Designing an antibody Fv against a bacterial antibiotic biosynthesis monooxygenase

The target, a bacterial antibiotic biosynthesis monooxygenase, has the sequence: MNAHKVIIAGWFTVDPSKRDEVVKAHEDLVKRARQTPGCLDLAITADPVDPARINNFEFWQSEEDLQSFRAVANPPKQITPMLRVEMLKHEIDKSGPPF

The starting Fv is: VH: EVQLVESGGGLVQPGGSLRLSCAASGFTFSNYGMNWVRQAPGKGLEWVGEILTYRGKETTHYAESVKGRFTISRDDSKNSLYLQMNSLKTEDTAVYYCARGLEMTDEGISYSGGMDPWGQGTTVTVSS VL: DIVMTQTPLSLSVTPGQPASISCKSSQSLRFGLLFDALNWVLQKPGQSPQRLIYEASFRASGVPDRFSGSGSGTDFTLKISRVEAEDVGVYYCMQTRELPTFGQGTKLEIK

Computed backbone of the complex, before any changes:
């Protein structure tokens, strides 16, 4: 109740020849995260413009829920190195309808 | 060829000061964070500190053992990294290495690059 | 600070035989959902350190394929499938999940 909701948002790049394989490898993680209490949404998706880029969006009820999931996430075995990463944590003051 | 060359080591008394330099070549120095790592005689590697540059902002971080006594700085126009060491103690005796950190650009951070390459090291001896 | 613990601290190997070094961290080295921030570094006698492995399992440029890294979270392993004379030195694991810290080192010698 008294903790901010948290968004983790950004992107990372991999070898473009392996990008879609990496996205597919995260399918199970995304399904499990979306079923986790405290996960409001999570998406790991191929970028429509940059063939090396994968977008990451996570929306958590609290920092505690985020950390609890991190402890049991069991992410996929890494297929190829992460080349570039831009990732930020945002603490949310206010949520509501966009219009 | 990427190269890092440390200099400025020497003998100094406890309580004294010394300034180390690391000259960089063969890469775009301003895009990279940089590290200082030391190795006391017969001992393992100990990280000393870092200076990061990200979207034009510099930040420094230090190991607890040197915080408040050591200051890391850089001069991108000279491709140089510095370590100012004050209030030196005998336990600061070590070979000091500079090491290239992560590439940090407008196109994100490259995590494949951390601490590679390393310089040859410069020896600091703190003794009465 | 994340404490890195290596075992064994010393290893004596007959040339051509495998070697294995364990590294355990006091907390998870997982960087978000992306990768494990674990590196392996070799310091050969009389030389400065050189990077072997980054992101737990990927070889740095020029590192022979007899070196392999594995593990995740808090438990990591470096393996050398067939030890050669030029592999002697001290091997360190190093985490970059937060402020970097090194393991104690494992000295590899030829028997």

The site centers on a target loop, Gln78 to Met82, and the strand that follows it, Leu83 to Met87. VH CDR-H3 hydrogen-bonds along the strand and pairs VH Glu103 with target Arg84, while CDR-H2 meets target Glu86. VL CDR-L2 covers the loop, and CDR-L1 reaches the helical target residues Leu29 and Arg70.

Binder residues are marked VH or VL, and unmarked residues belong to the target. Numbering runs sequentially along each chain, following no antibody scheme. All structures and binding changes here are computed, not measured. Each variant is made from the current lead, initially the starting Fv.

Mutating VL Glu55 to Arg and VL Phe58 to Leu is predicted to strongly disfavor binding. In the lead, the glutamate hydrogen-bonds to Gln78 and the Met82 backbone and rests against Pro81, while the phenylalanine spans Gln78 to Pro81. The variant cannot be placed reliably on the target, so its contacts are unknown. Reversing the charge or losing the ring could each loosen the hold on this loop. The lead is unchanged.

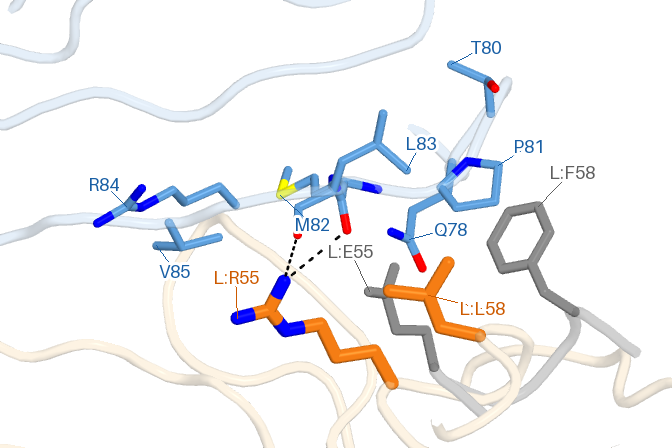
VL Glu55 to Arg and VL Phe58 to Leu near target Gln78, Pro81 and Met82, with old side chains gray, new ones orange and target residues blue. In every panel, a dashed line is a polar contact in that particular model; a bond that most other predictions lack is treated as absent in the text.

With VH Arg55 to His and VH Ser110 to Leu, predicted binding is about on par with the current lead. The histidine gives up a salt bridge to Glu86, and the leucine trades a hydrogen bond to the Leu83 backbone for packing against Leu83 and Arg84. The packing may offset the polar losses, or those bonds may contribute little. Neither mutation is kept.

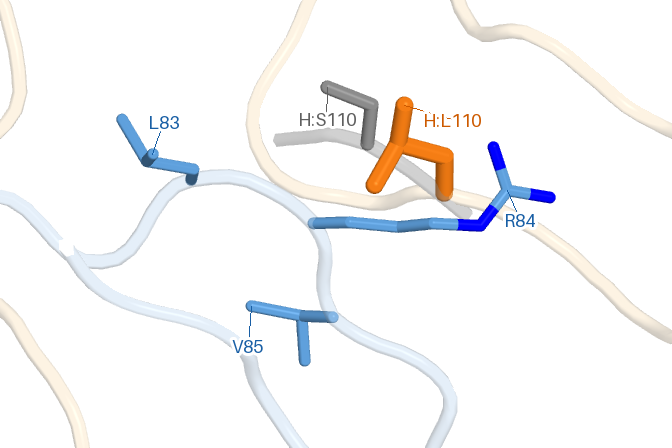
VH Ser110 to Leu beside target Leu83, Arg84 and Val85, with the old binder overlaid on the new pose.

Under VH Gly108 to Lys and VL Glu55 to Ile, modelled affinity drops sharply, and the pair is discarded. The glycine backbone had bonded to Arg84, and the glutamate to Gln78 and Met82. No dependable pose emerges for the variant. Isoleucine cannot make side-chain hydrogen bonds, and lysine brings bulk and positive charge near Arg84, so either could be responsible.

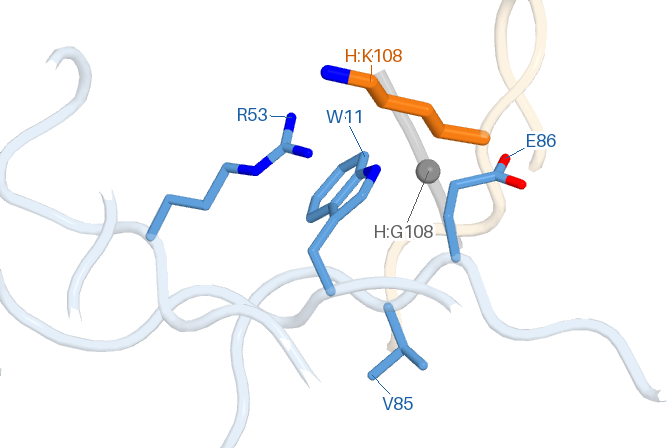
VH Gly108 to Lys, overlaid on the earlier pose, near target Trp11, Arg53, Val85 and Glu86.

The variant with only VH Gly108 to Asn is expected to associate less readily than the current lead, which stays. In place of the backbone bond to Arg84, the asparagine lies against Glu86 and hydrogen-bonds to it, while VH Tyr54 loses its own bond to Glu86. Adding a side chain here seems to displace more than it supplies.

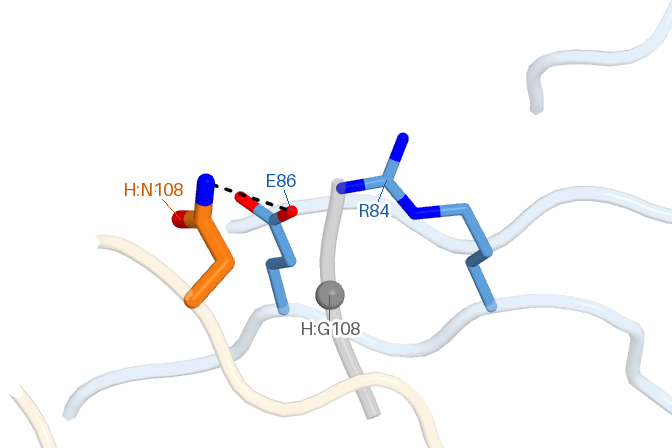
VH Gly108 to Asn with target Arg84 and Glu86, the old binder overlaid on the new pose.

What VH Tyr54 to Arg and VL Ala37 to Leu do to predicted binding is strengthen it. The tyrosine's hydrogen bond to Glu86 becomes a salt bridge, which neighboring VH Arg55 gives up. VL residue 37 has no stable target contact before or after, but VL Phe31 now meets Val85 and Met87, and VL Phe35 replaces VL Leu34 against Val85. A better placed charge, an indirect reshaping of CDR-L1, or both may explain the gain. This variant becomes the current lead.

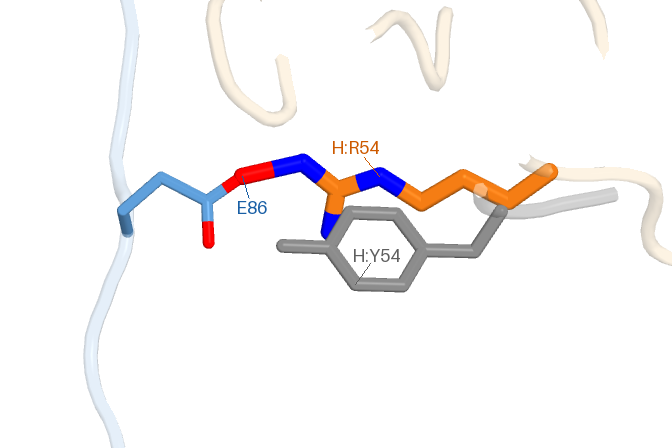
VH Tyr54 to Arg beside target Glu86.

The pair VL Phe35 to Met and VL Phe58 to Asn is computed to be highly unfavorable for binding. The methionine keeps Met82 but loses Val85. The asparagine reaches only Pro81, where the ring had covered Gln78 to Pro81, and VL Tyr54 and VL Glu55 also lose their packing against that proline. Broad aromatic faces probably suit this surface better, and both phenylalanines stay.

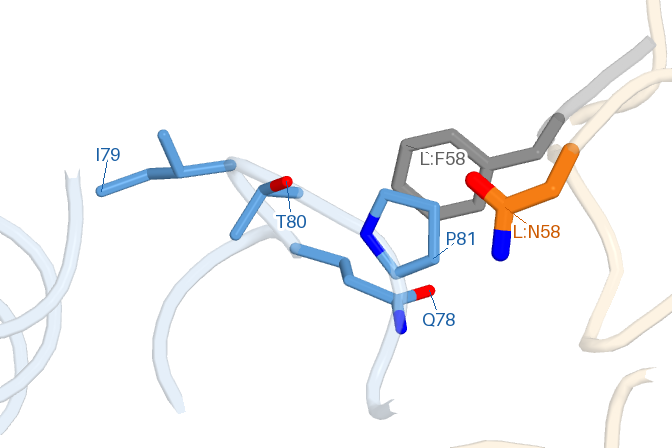
VL Phe58 to Asn beside target Gln78, Ile79, Thr80 and Pro81.

Mutating VH Gly108 to Met and VH Ile109 to Leu strongly disfavors binding in the model. The backbone bonds to Arg84 and Val85 give way to glancing contacts along Val85 to Leu88. The salt bridges to Arg84 and Glu86 and the bond to Leu83 also vanish, and VH Glu107 ends up against the like-charged Glu86. CDR-H3 appears to slip along the strand. Neither mutation is carried forward.

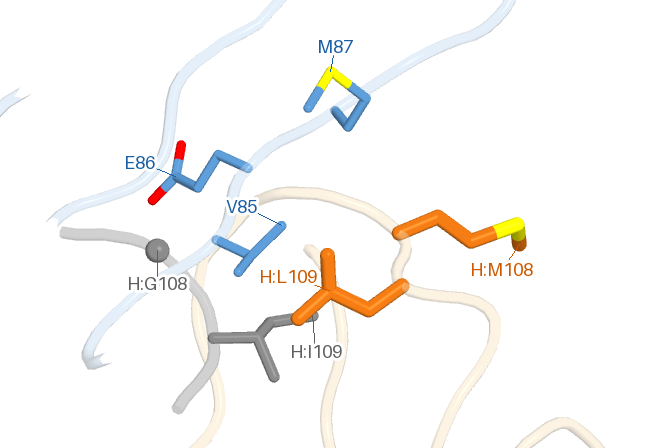
VH Gly108 to Met and VH Ile109 to Leu near target Val85, Glu86 and Met87, with the old binder overlaid on the new pose.

With VH Ile109 to Glu and VL Tyr54 to Leu, binding is predicted to be far looser than in the current lead. The glutamate only grazes Val85, losing the main-chain pairing, and the leucine only grazes Pro81, where the framework tyrosine had rested. VH Arg54 and VH Gly108 also lose their bonds to Glu86 and Arg84. A charge beside nonpolar Val85 is plausibly costly, though the lost ring may matter too. The lead stands.

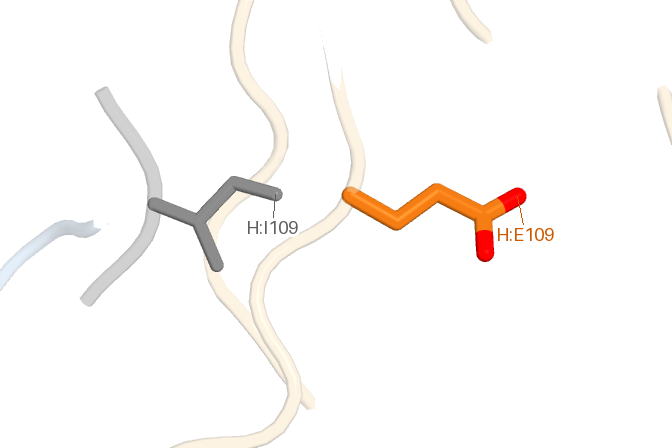
VH Ile109 to Glu, with the old binder overlaid on the new pose and no target residue near enough to draw.

Under VH Arg55 to Ile and VH Tyr111 to Arg, computed affinity falls steeply, and both are dropped. The direct changes look small: VH residue 55 loses a marginal contact with Glu86, and the new arginine lies against Val85 as the tyrosine did. However, VH Arg54 loses its salt bridge to Glu86. That loss, or a charged group replacing a ring beside Val85, may account for the fall.

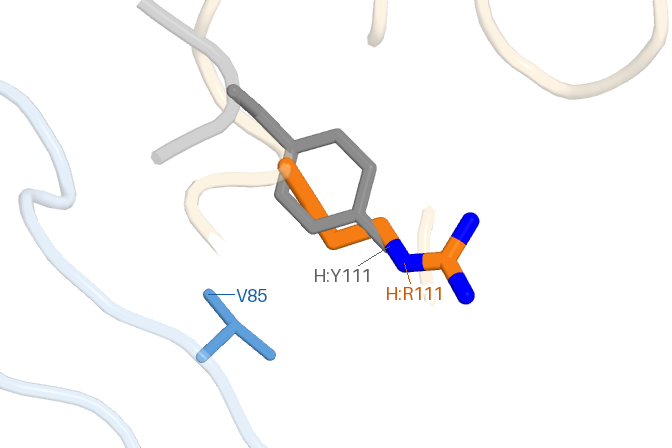
VH Tyr111 to Arg beside target Val85.

The variant with only VL Glu55 to Phe is expected to associate far less readily than the current lead. The ring finds Val85 but abandons Pro81 and the hydrogen bonds to Gln78 and Met82. Meanwhile VL Phe31 leaves Val85, VL Tyr54 leaves Pro81 and VL Phe58 leaves Ile79. The glutamate, which is retained, probably anchors the target loop for its neighbors, a reading that also fits the earlier arginine and isoleucine variants.

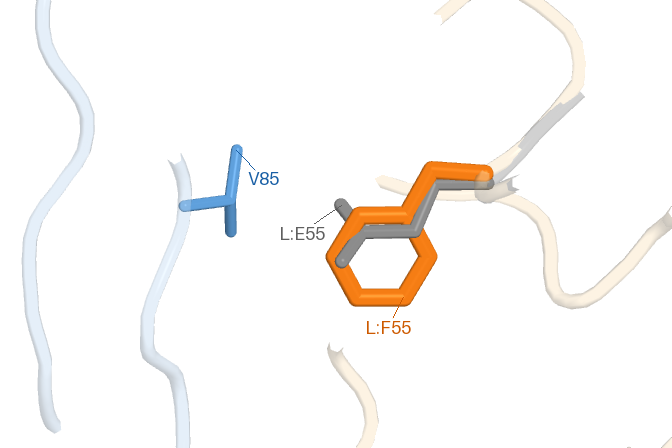
VL Glu55 to Phe near target Val85, with the old binder overlaid on the new pose.

Changing VL Leu33 to Met leaves predicted binding much as it is. Methionine keeps the leucine's contacts with Leu29, Phe69 and Arg70 and adds Ala73. One aliphatic side chain seems to serve about as well as the other against these helices, and the lead keeps leucine.

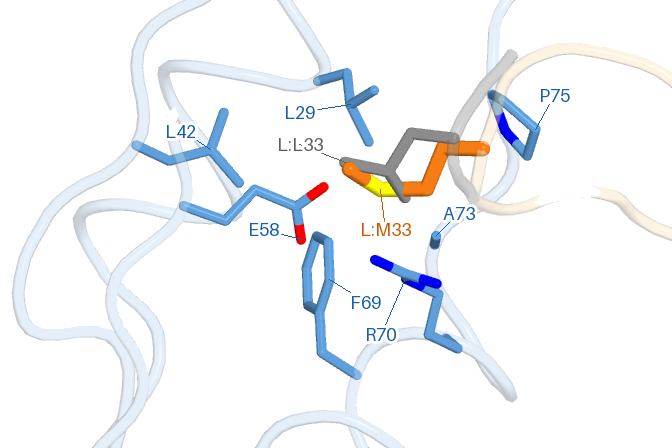
VL Leu33 to Met among target Leu29, Phe69, Arg70 and Ala73.

VH Glu107 to Asp is roughly neutral for modelled binding. Either acid only brushes Trp11 and Arg84, so shortening the side chain while keeping its charge presumably disturbs little. The mutation is not adopted.

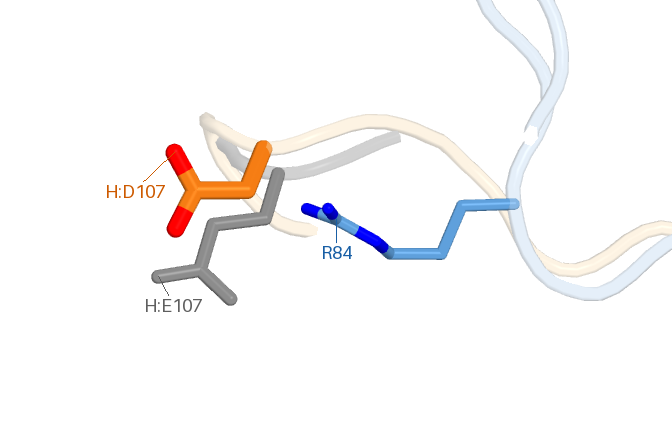
VH Glu107 to Asp near target Arg84.

Mutating VH Gly108 to Arg and VL Phe58 to Ile is predicted to disfavor binding heavily. The lead uses these positions to bond to Arg84 and cover Gln78 to Pro81, but the variant's placement is too uncertain to show what replaces those contacts. Crowding near the strand and loss of the flat ring are both plausible causes. The lead remains.

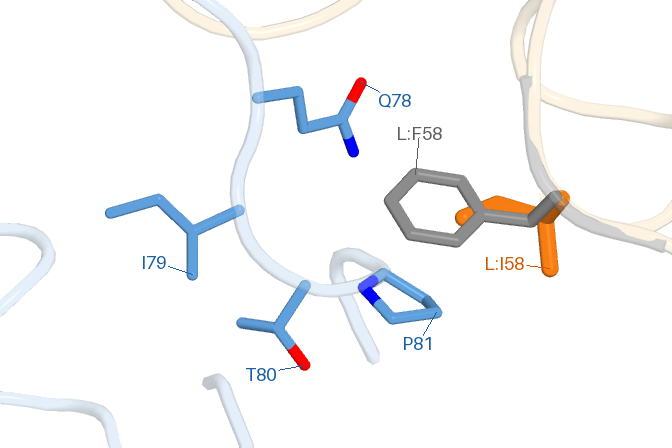
VL Phe58 to Ile, overlaid on the earlier pose, beside target Gln78, Ile79, Thr80 and Pro81.

With VL Leu33 to Phe, binding is predicted to be tighter than in the current lead. The ring keeps Leu29, Phe69 and Arg70 and extends to Leu42, Glu58 and Ala73, while the residue's backbone hydrogen-bonds to His26. It apparently fills a pocket that leucine and methionine occupy only partly. VL Arg30 gains a backbone bond to Arg70, although VL Arg97 now sits near that same positive residue. The variant becomes the current lead.

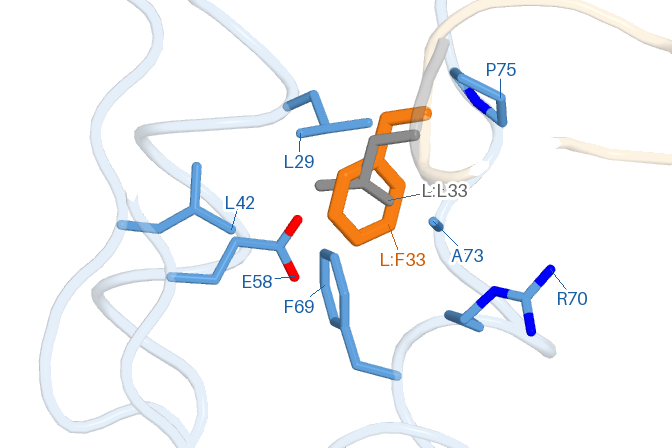
VL Leu33 to Phe among target Leu29, Leu42, Glu58, Phe69, Arg70 and Ala73.

Under VH Gly114 to Ile and VL Arg97 to Leu, modelled affinity moves upward. The leucine only skims Arg70 and removes the like-charge encounter, while VH residue 114 makes no lasting target contact in either form. VH Ile109 gains packing against Val85, VH Tyr111 against Met82 and VL Phe31 against Phe12, though VL Phe35 leaves Val85. Relief of repulsion is a reasonable explanation, but the isoleucine may also help shape CDR-H3. Both mutations are kept.

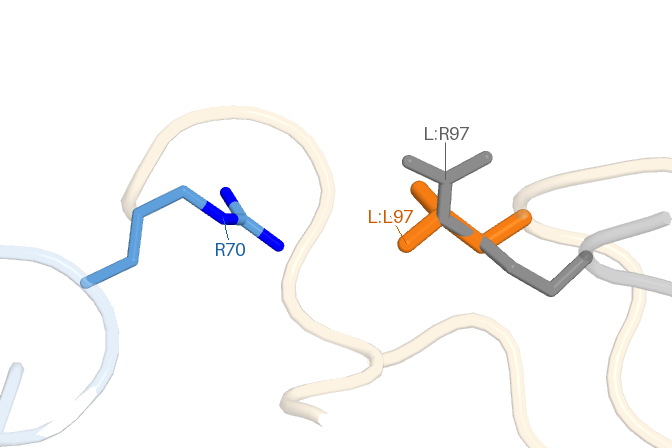
VL Arg97 to Leu near target Arg70.

This variant is the best overall, with a confidently modelled interface and far better predicted binding than the start. It carries VH Tyr54 to Arg, VH Gly114 to Ile, VL Leu33 to Phe, VL Ala37 to Leu and VL Arg97 to Leu.

Its sequence is: VH: EVQLVESGGGLVQPGGSLRLSCAASGFTFSNYGMNWVRQAPGKGLEWVGEILTRRGKETTHYAESVKGRFTISRDDSKNSLYLQMNSLKTEDTAVYYCARGLEMTDEGISYSGIMDPWGQGTTVTVSS VL: DIVMTQTPLSLSVTPGQPASISCKSSQSLRFGFLFDLLNWVLQKPGQSPQRLIYEASFRASGVPDRFSGSGSGTDFTLKISRVEAEDVGVYYCMQTLELPTFGQGTKLEIK

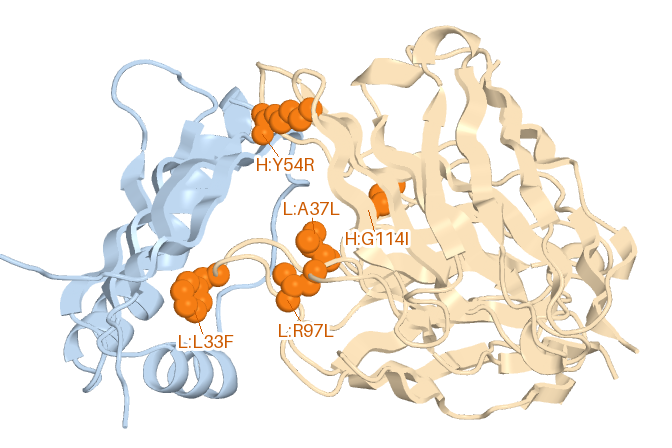
The final complex, with the target pale blue, the binder pale orange and side chains that differ from the start as orange spheres.

Along the target strand, the predictions favor backbone hydrogen bonds from VH Gly108 and VH Ile109, flanked by complementary charges: VH Glu103 for Arg84 and VH Arg54 for Glu86. At the target loop they favor hydrogen bonding by VL Glu55, surrounded by the aromatic VL Phe35, VL Tyr54 and VL Phe58, although those rings are tested only in paired mutations. In the pocket lined by Leu29, Leu42 and Phe69, they favor phenylalanine at VL position 33 over leucine or methionine.

The same predictions argue against adding a side chain at VH position 108 or replacing VL Glu55. More tentatively, they argue against shrinking the rings over the target loop, placing charges against Val85, or leaving a positive side chain facing Arg70.